# Mutational analysis of a minibinder against a bacterial GIY-YIG domain-containing protein

The target was a bacterial GIY-YIG domain-containing protein, or possibly one domain of it: MFWVYILQCSDDSFYVGHSDDLQKRLYEHETGLFSTCYTFNKRPIQLVFTEQFESRENALARERQLKGWSRAKKIALINSDWDKLILLSKSYFNS

The starting minibinder was: DEEFNEEGFKLMRELARVQRKFKAAGNEVKAQVTEELFLQLIFAFDQGDPEGMEEIKRALKEVQ

In silico complex, binder last:
């Protein structure tokens, strides 16, 4: 079982990651266990999106996809704003 | 591919309409399933995956 997730950091930036143990990974982010992690100096963090997968391969593909999304598109996903997601997809097509 | 994009946008709008229909009818199970199909479609469309898009079309027919 694998997860893809988005964290909202204290500076309002977003971190996209994956894990086979989401609770352990969240604890690591929250406690600053790894000082080289992007989130270390941006705590507290908030979990704002999760998606579960049966395979690591699918989780990794989704993680790469989300990392490539614009901030606006990530916000639309987090807010479940389907009309905005459609609009933002059209904007990319038309430019 | 303009046809791929037009089909994708049409399907996105259809899924959103169907999800709102199920939610308004109080069918939370089918509303949830349709919401998950919408997310899968967005990701398939982003990847230029016509096979994934066809799978979602089929699943949408089955949920209704």
């Amino acid at each position: 079982m694998f997860w893809v997730y988005i964290l909202q950091c204290s500076d309002d930036s977003f971190y996209v990651g994956h894990s086979d143990d989401l609770q352990k990974r969240l604890y690591e982010h929250e406690t600053g266990l790894f000082s080289t992690c992007y989130t270390f100096n941006k705590r507290p963090i908030q979990l704002v999106f999760t998606e579960q997968f049966e395979s690591r391969e699918n989780a990794l593909a989704r993680e790469r996809q989300l990392k490539g999304w614009s901030r606006a598109k990530k916000i639309a996903l987090i807010n479940s704003d389907w009309d905005k997601l459609i609009l933002l997809s059209k904007s990319y097509f038309n430019s | 591919d303009e046809e791929f994009n037009e089909e994708g946008f049409k399907l996105m709008r259809e899924l959103a309409r169907v999800q709102r229909k199920f939610k308004a009818a109080g069918n939370e199970v089918k509303a949830q399933v349709t919401e998950e199909l919408f997310l899968q479609l967005i990701f398939a469309f982003d990847q230029g995956d016509p096979e994934g898009m066809e799978e979602i079309k089929r699943a949408l027919k089955e949920v209704q």

All structures and outcomes described here came from computational prediction of the complex and its interface, and none was measured.

## Helix 2 and the amino terminus

The first trial introduced L39R in helix 2 of the binder, and its predicted outcome for engagement of the target was a loss. Leu39 had only grazed the target's Leu77, and with arginine the binder could not be placed reliably. A charged group was probably unwelcome beside that nonpolar side chain. The starting design remained the current lead.

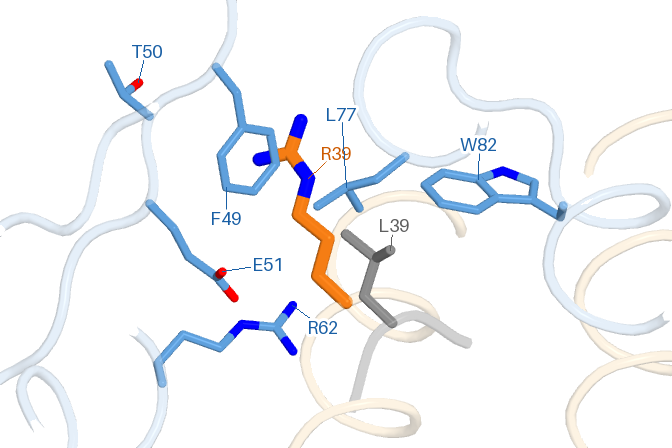
L39R, with the old side chain in gray, the new one in orange and target residues, including Glu51, Arg62, Leu77 and Trp82, in blue. Each close-up shows one of several predicted models, with close polar atoms joined by dashes; the description keeps to bonds found in a majority of the models.

The computed affinity of the D46A variant, altered further along helix 2, came out behind that of the current lead. Asp46 had formed a hydrogen bond to the target's Gln65 and a salt bridge with its Lys73. A methyl group can supply neither, which may explain why the variant had no dependable binding arrangement.

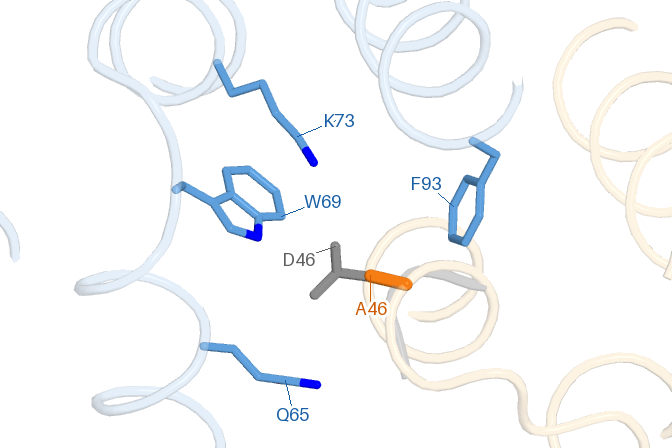
D46A with target residues Gln65, Trp69, Lys73 and Phe93.

When the neighbouring F45T variant was set against the current lead, its modelled binding was indistinguishable. Phe45 had brushed the target's Ser89, whereas threonine made no lasting contact. The aromatic ring apparently contributed little in this design, and the mutation was not kept.

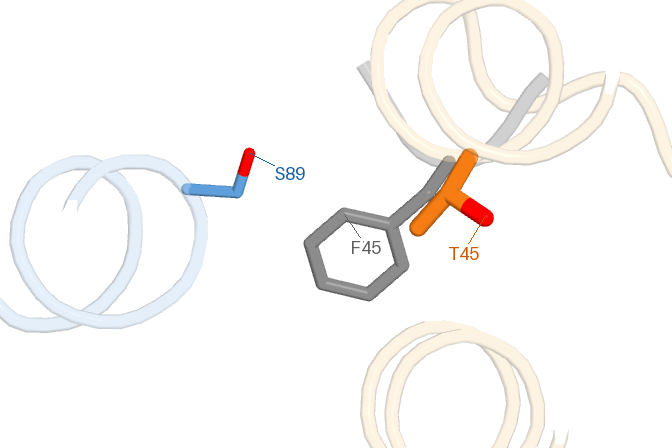
F45T with target residue Ser89.

E2L, at the start of helix 1, brought no change in predicted engagement. Neither glutamate nor leucine touched the target consistently. The binder's Asn5 lost its contact with the target's Phe93 at no evident cost, suggesting that this interaction was dispensable.

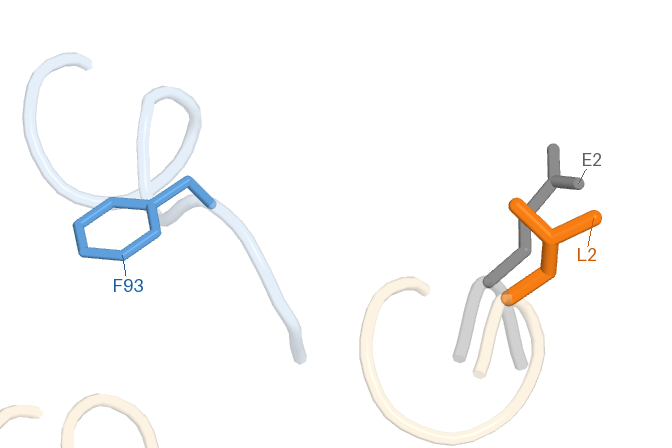
E2L with target residue Phe93.

## Central and flanking positions of both helices

The expected affinity of the M12R variant, altered within helix 1, fell behind that of the current lead. Met12 had rested against the target's Ile86, and no reliable complex emerged with arginine. Both side chains are long and flexible, so the likelier problem was the cost of drawing a charge out of water and onto a hydrophobic surface.

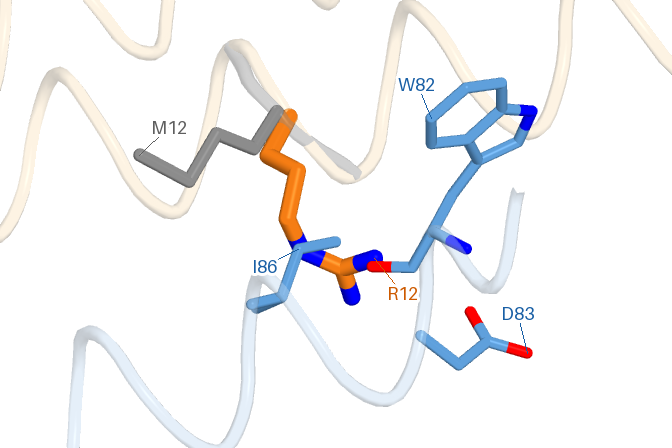
M12R, laid onto the earlier design's pose, with target residues Trp82, Asp83 and Ile86.

The next trial set D46M, in helix 2, against the current lead, and predicted binding was inferior. Met46 lay against the target's Tyr92 and Phe93, and the binder's Phe45 also reached Phe93, but the aspartate's bonds to target Gln65 and Lys73 were gone. Taken with D46A, this suggested that the polar interactions mattered and that new nonpolar contacts did not compensate for them.

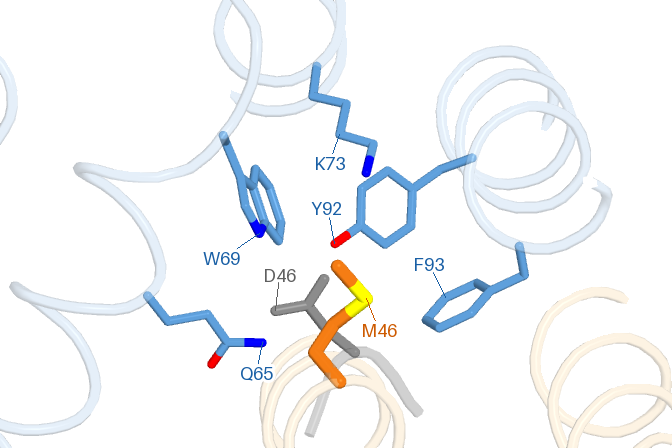
D46M with target residues Gln65, Trp69, Lys73, Tyr92 and Phe93.

N5F, early in helix 1, left computed engagement essentially unchanged. Asn5 had leaned on the target's Phe93, but phenylalanine found no steady partner. Although aromatic rings can associate favorably, placing one near another was not enough here.

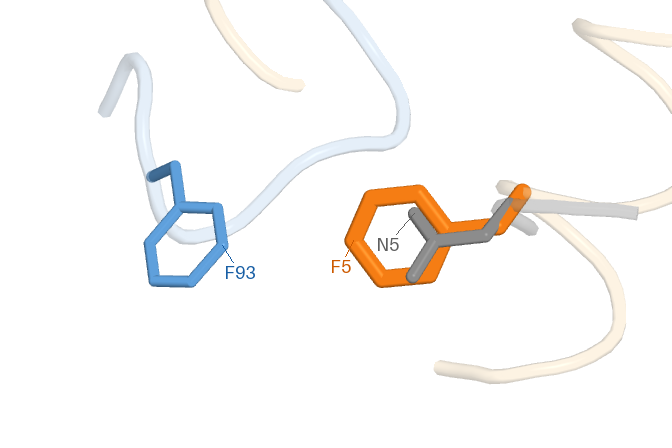
N5F with target residue Phe93.

In modelled affinity, the helix 2 variant F38W trailed the current lead. Phe38 had nestled among the target's Trp82, Leu85 and Ile86, whereas the tryptophan variant could not be positioned with confidence. The larger indole probably did not fit a space that a phenyl ring already filled.

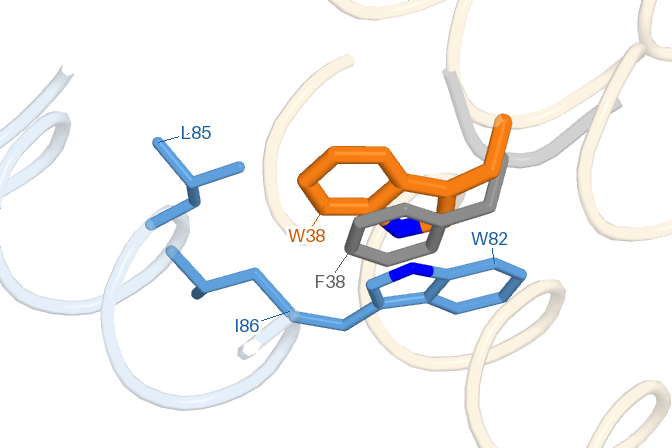
F38W with target residues Trp82, Leu85 and Ile86.

The E2Q variant could not be distinguished from the current lead in predicted binding. Glutamine, like the original glutamate, formed no persistent contact from the start of helix 1. Acidic, neutral polar and hydrophobic residues had thus performed alike, as expected of a position outside the interface.

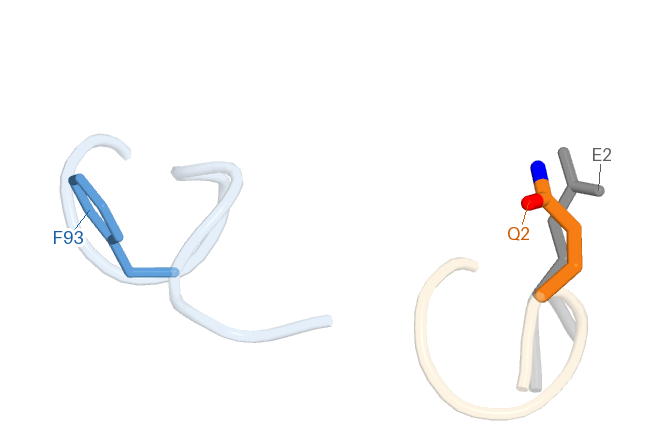
E2Q with target residue Phe93.

For N5E, in helix 1, the computed outcome was no change in engagement. Glutamate gave up the asparagine's contact with the target's Phe93 and formed no other, again implying that little depended on it. No mutation had so far been carried forward.

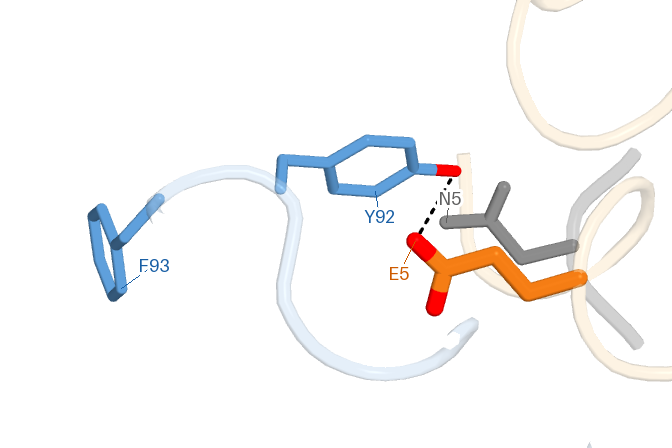
N5E with target residues Tyr92 and Phe93.

## The hydrophobic faces of the helices

The predicted affinity of the L39F variant, in helix 2, came out ahead of that of the current lead. Where leucine had scarcely reached the target's Leu77, phenylalanine settled against Leu77, Ser80 and Leu85. The binder's Gln40 also gained a hydrogen bond to the target's Glu51. Together with L39R, this pointed to an underfilled site that accepted more bulk if it was nonpolar. The L39F variant became the current lead.

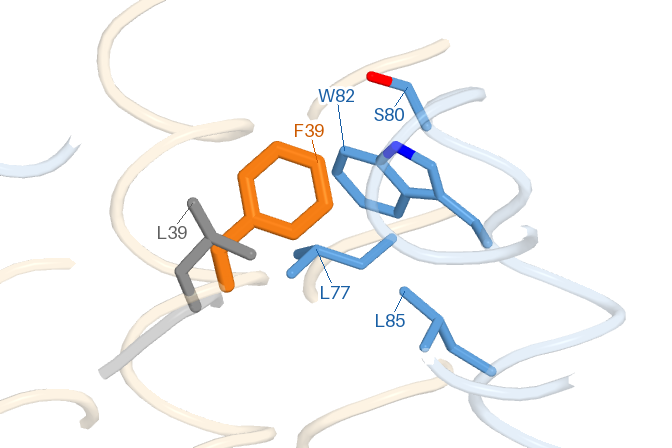
L39F with target residues Leu77, Ser80, Trp82 and Leu85.

Set against this new lead, F43Y, a turn further along helix 2, was far inferior in modelled binding. Phe43 had contacted the target's Arg62, Gln65, Trp69 and Leu77, with a backbone hydrogen bond to Gln65, but tyrosine kept only the packing against Gln65. The binder's Phe38 also lost target Leu85, and Phe39 lost both Ser80 and Leu85. The added hydroxyl probably could not be accommodated and disturbed the seating of the helix.

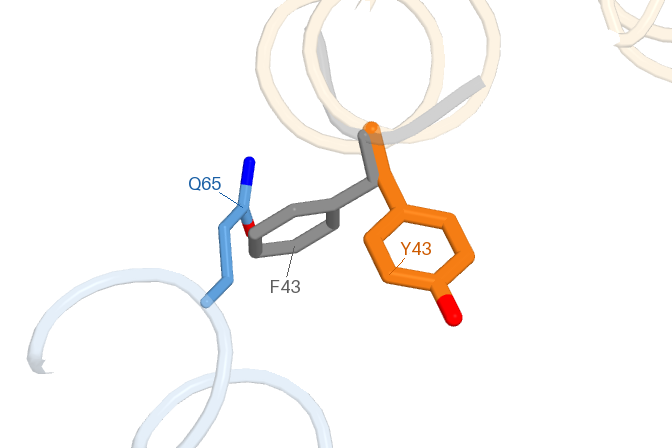
F43Y, with the old binder laid onto the new pose, and target residue Gln65.

The outcome of F9H, in helix 1, was a loss of predicted engagement. Phe9 had lain along the target's Ser89 and Lys90, whereas histidine made a hydrogen bond to the Ser89 backbone. The binder's Met12 gained contact with that serine, while Phe39 parted from the target's Ser80. The new hydrogen bond seemed a poor exchange for the broader nonpolar surface of phenylalanine.

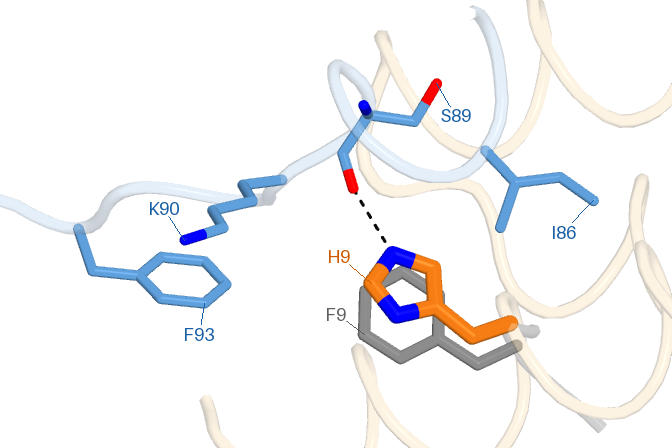
F9H with target residues Ile86, Ser89, Lys90 and Phe93.

## The surroundings of target Trp82 and the helix 1 rim

The computed affinity of the helix 2 variant E35N came out far behind that of the current lead. Glu35 had hydrogen-bonded to the target's Ser80 and rested against its Trp82, and with asparagine no trustworthy arrangement was found. The mutation both shortened the side chain and removed its charge, so this trial could not separate the two effects.

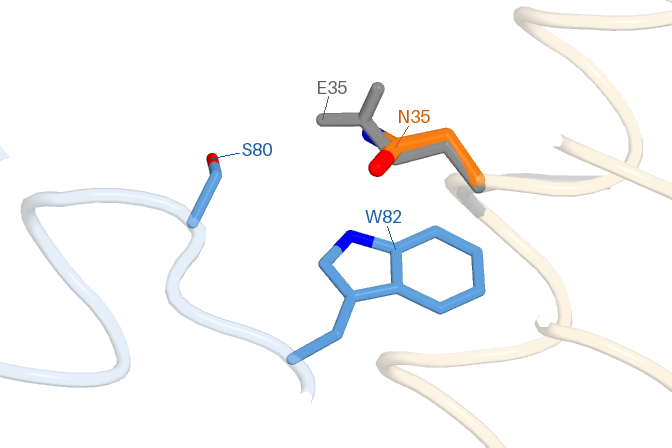
E35N, laid onto the earlier design's pose, with target residues Ser80 and Trp82.

Compared with the current lead, A16I in helix 1 showed inferior predicted binding. Alanine and isoleucine both touched the target's Trp82, so the contacts did not explain the loss. Crowding by the larger, branched side chain was one possibility.

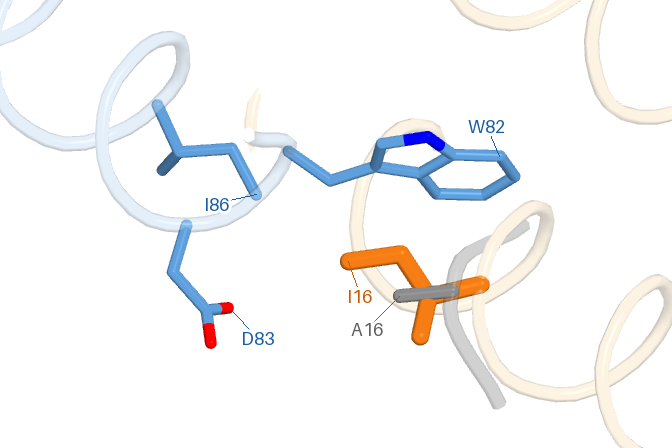
A16I with target residues Trp82, Asp83 and Ile86.

N5E was tried again, now alongside L39F, and produced no change in modelled engagement. Position 5 once more lost contact with the target's Phe93, while the binder's Asp46 gained packing against the target's Gln65. This end of helix 1 appeared tolerant in both backgrounds, and the mutation was not adopted.

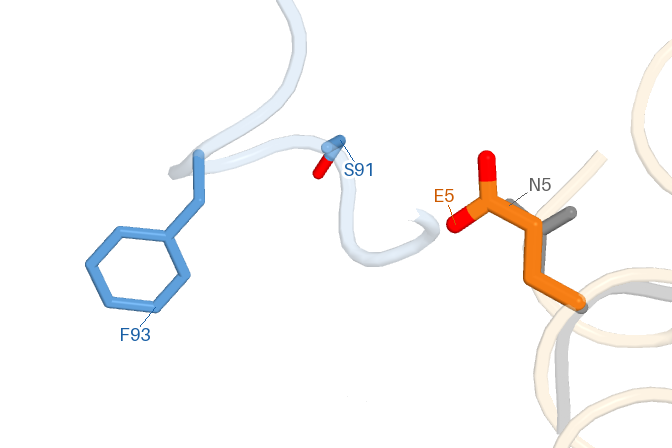
N5E with target residues Ser91 and Phe93.

The predicted affinity of the helix 1 variant Q19L came out far ahead of that of the current lead. Both residues lay against the target's Trp82, but leucine presumably offered the indole a better hydrophobic partner than a polar amide had. Elsewhere, the binder's Arg20 gained a salt bridge with target Asp83, Lys23 reached target Trp82 and Met12 reached target Ser89, while Ala16 lost contact with Trp82. Part of the benefit may therefore have come from a resettling of helix 1. Q19L joined L39F in the current lead.

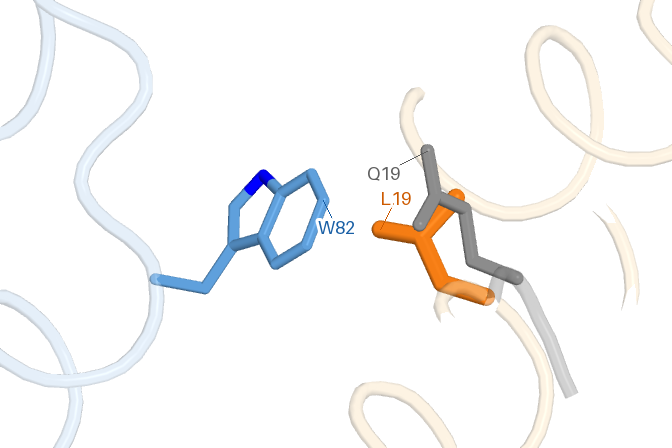
Q19L with target residue Trp82.

When E35D, in helix 2, was set against this lead, its computed binding was far inferior. Glu35 had here both hydrogen-bonded to and lain against the target's Trp82, whereas the aspartate variant could not be placed reliably. Aspartate keeps the charge but, like asparagine, is one methylene shorter, so the two results together suggested that glutamate's reach was essential.

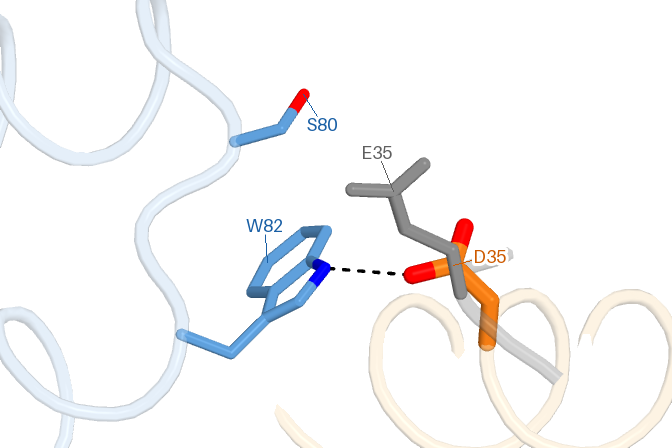
E35D with target residues Ser80 and Trp82.

## The assembled interface

The best design carried L39F and Q19L, had a confidently modelled interface and was predicted to bind far better than the starting design. Its sequence was: DEEFNEEGFKLMRELARVLRKFKAAGNEVKAQVTEELFFQLIFAFDQGDPEGMEEIKRALKEVQ

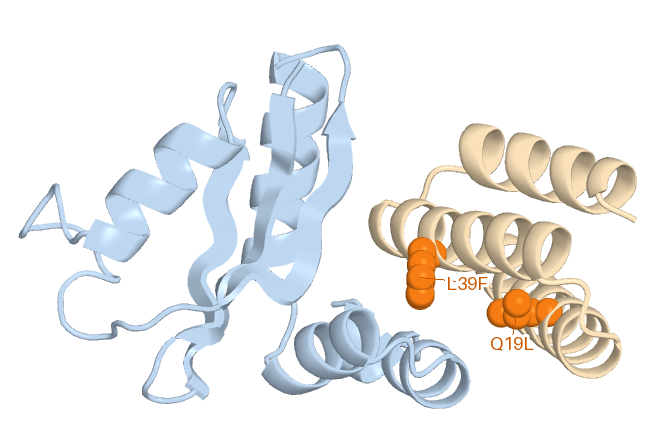
The whole final complex, with the target in pale blue, the binder in pale orange and the side chains that differ from the start as orange spheres.

The predictions favored a binder that covered the target's Leu77, Trp82, Leu85 and Ile86 with closely fitted nonpolar side chains. On helix 2, this meant phenylalanine at positions 38 and 39, with Phe43 extending the surface toward the target's Arg62, Gln65 and Trp69. On helix 1, it meant Leu19 against target Trp82, Met12 against target Ile86, Phe9 along target Ser89 and Lys90, and a small residue at position 16.

They also favored two acidic binder residues: a full-length glutamate at position 35, beside the target's Ser80 and Trp82, and aspartate at position 46, facing its Gln65, Trp69 and Lys73. The binder's Arg20, Lys23, Gln40, Ile42 and Gln47 made contacts in the final model but were never mutated, so their importance remained untested. Positions 2, 5 and 45 tolerated the substitutions tried, without benefit.

The changes to avoid, according to the predictions, were arginine at hydrophobic positions 12 and 39, extra bulk at 16 and 38, more polar rings at 9 and 43, and removal of the carboxylate at 46. The largest predicted losses followed very small chemical changes: adding a hydroxyl to Phe43 and shortening Glu35, even when its charge was retained.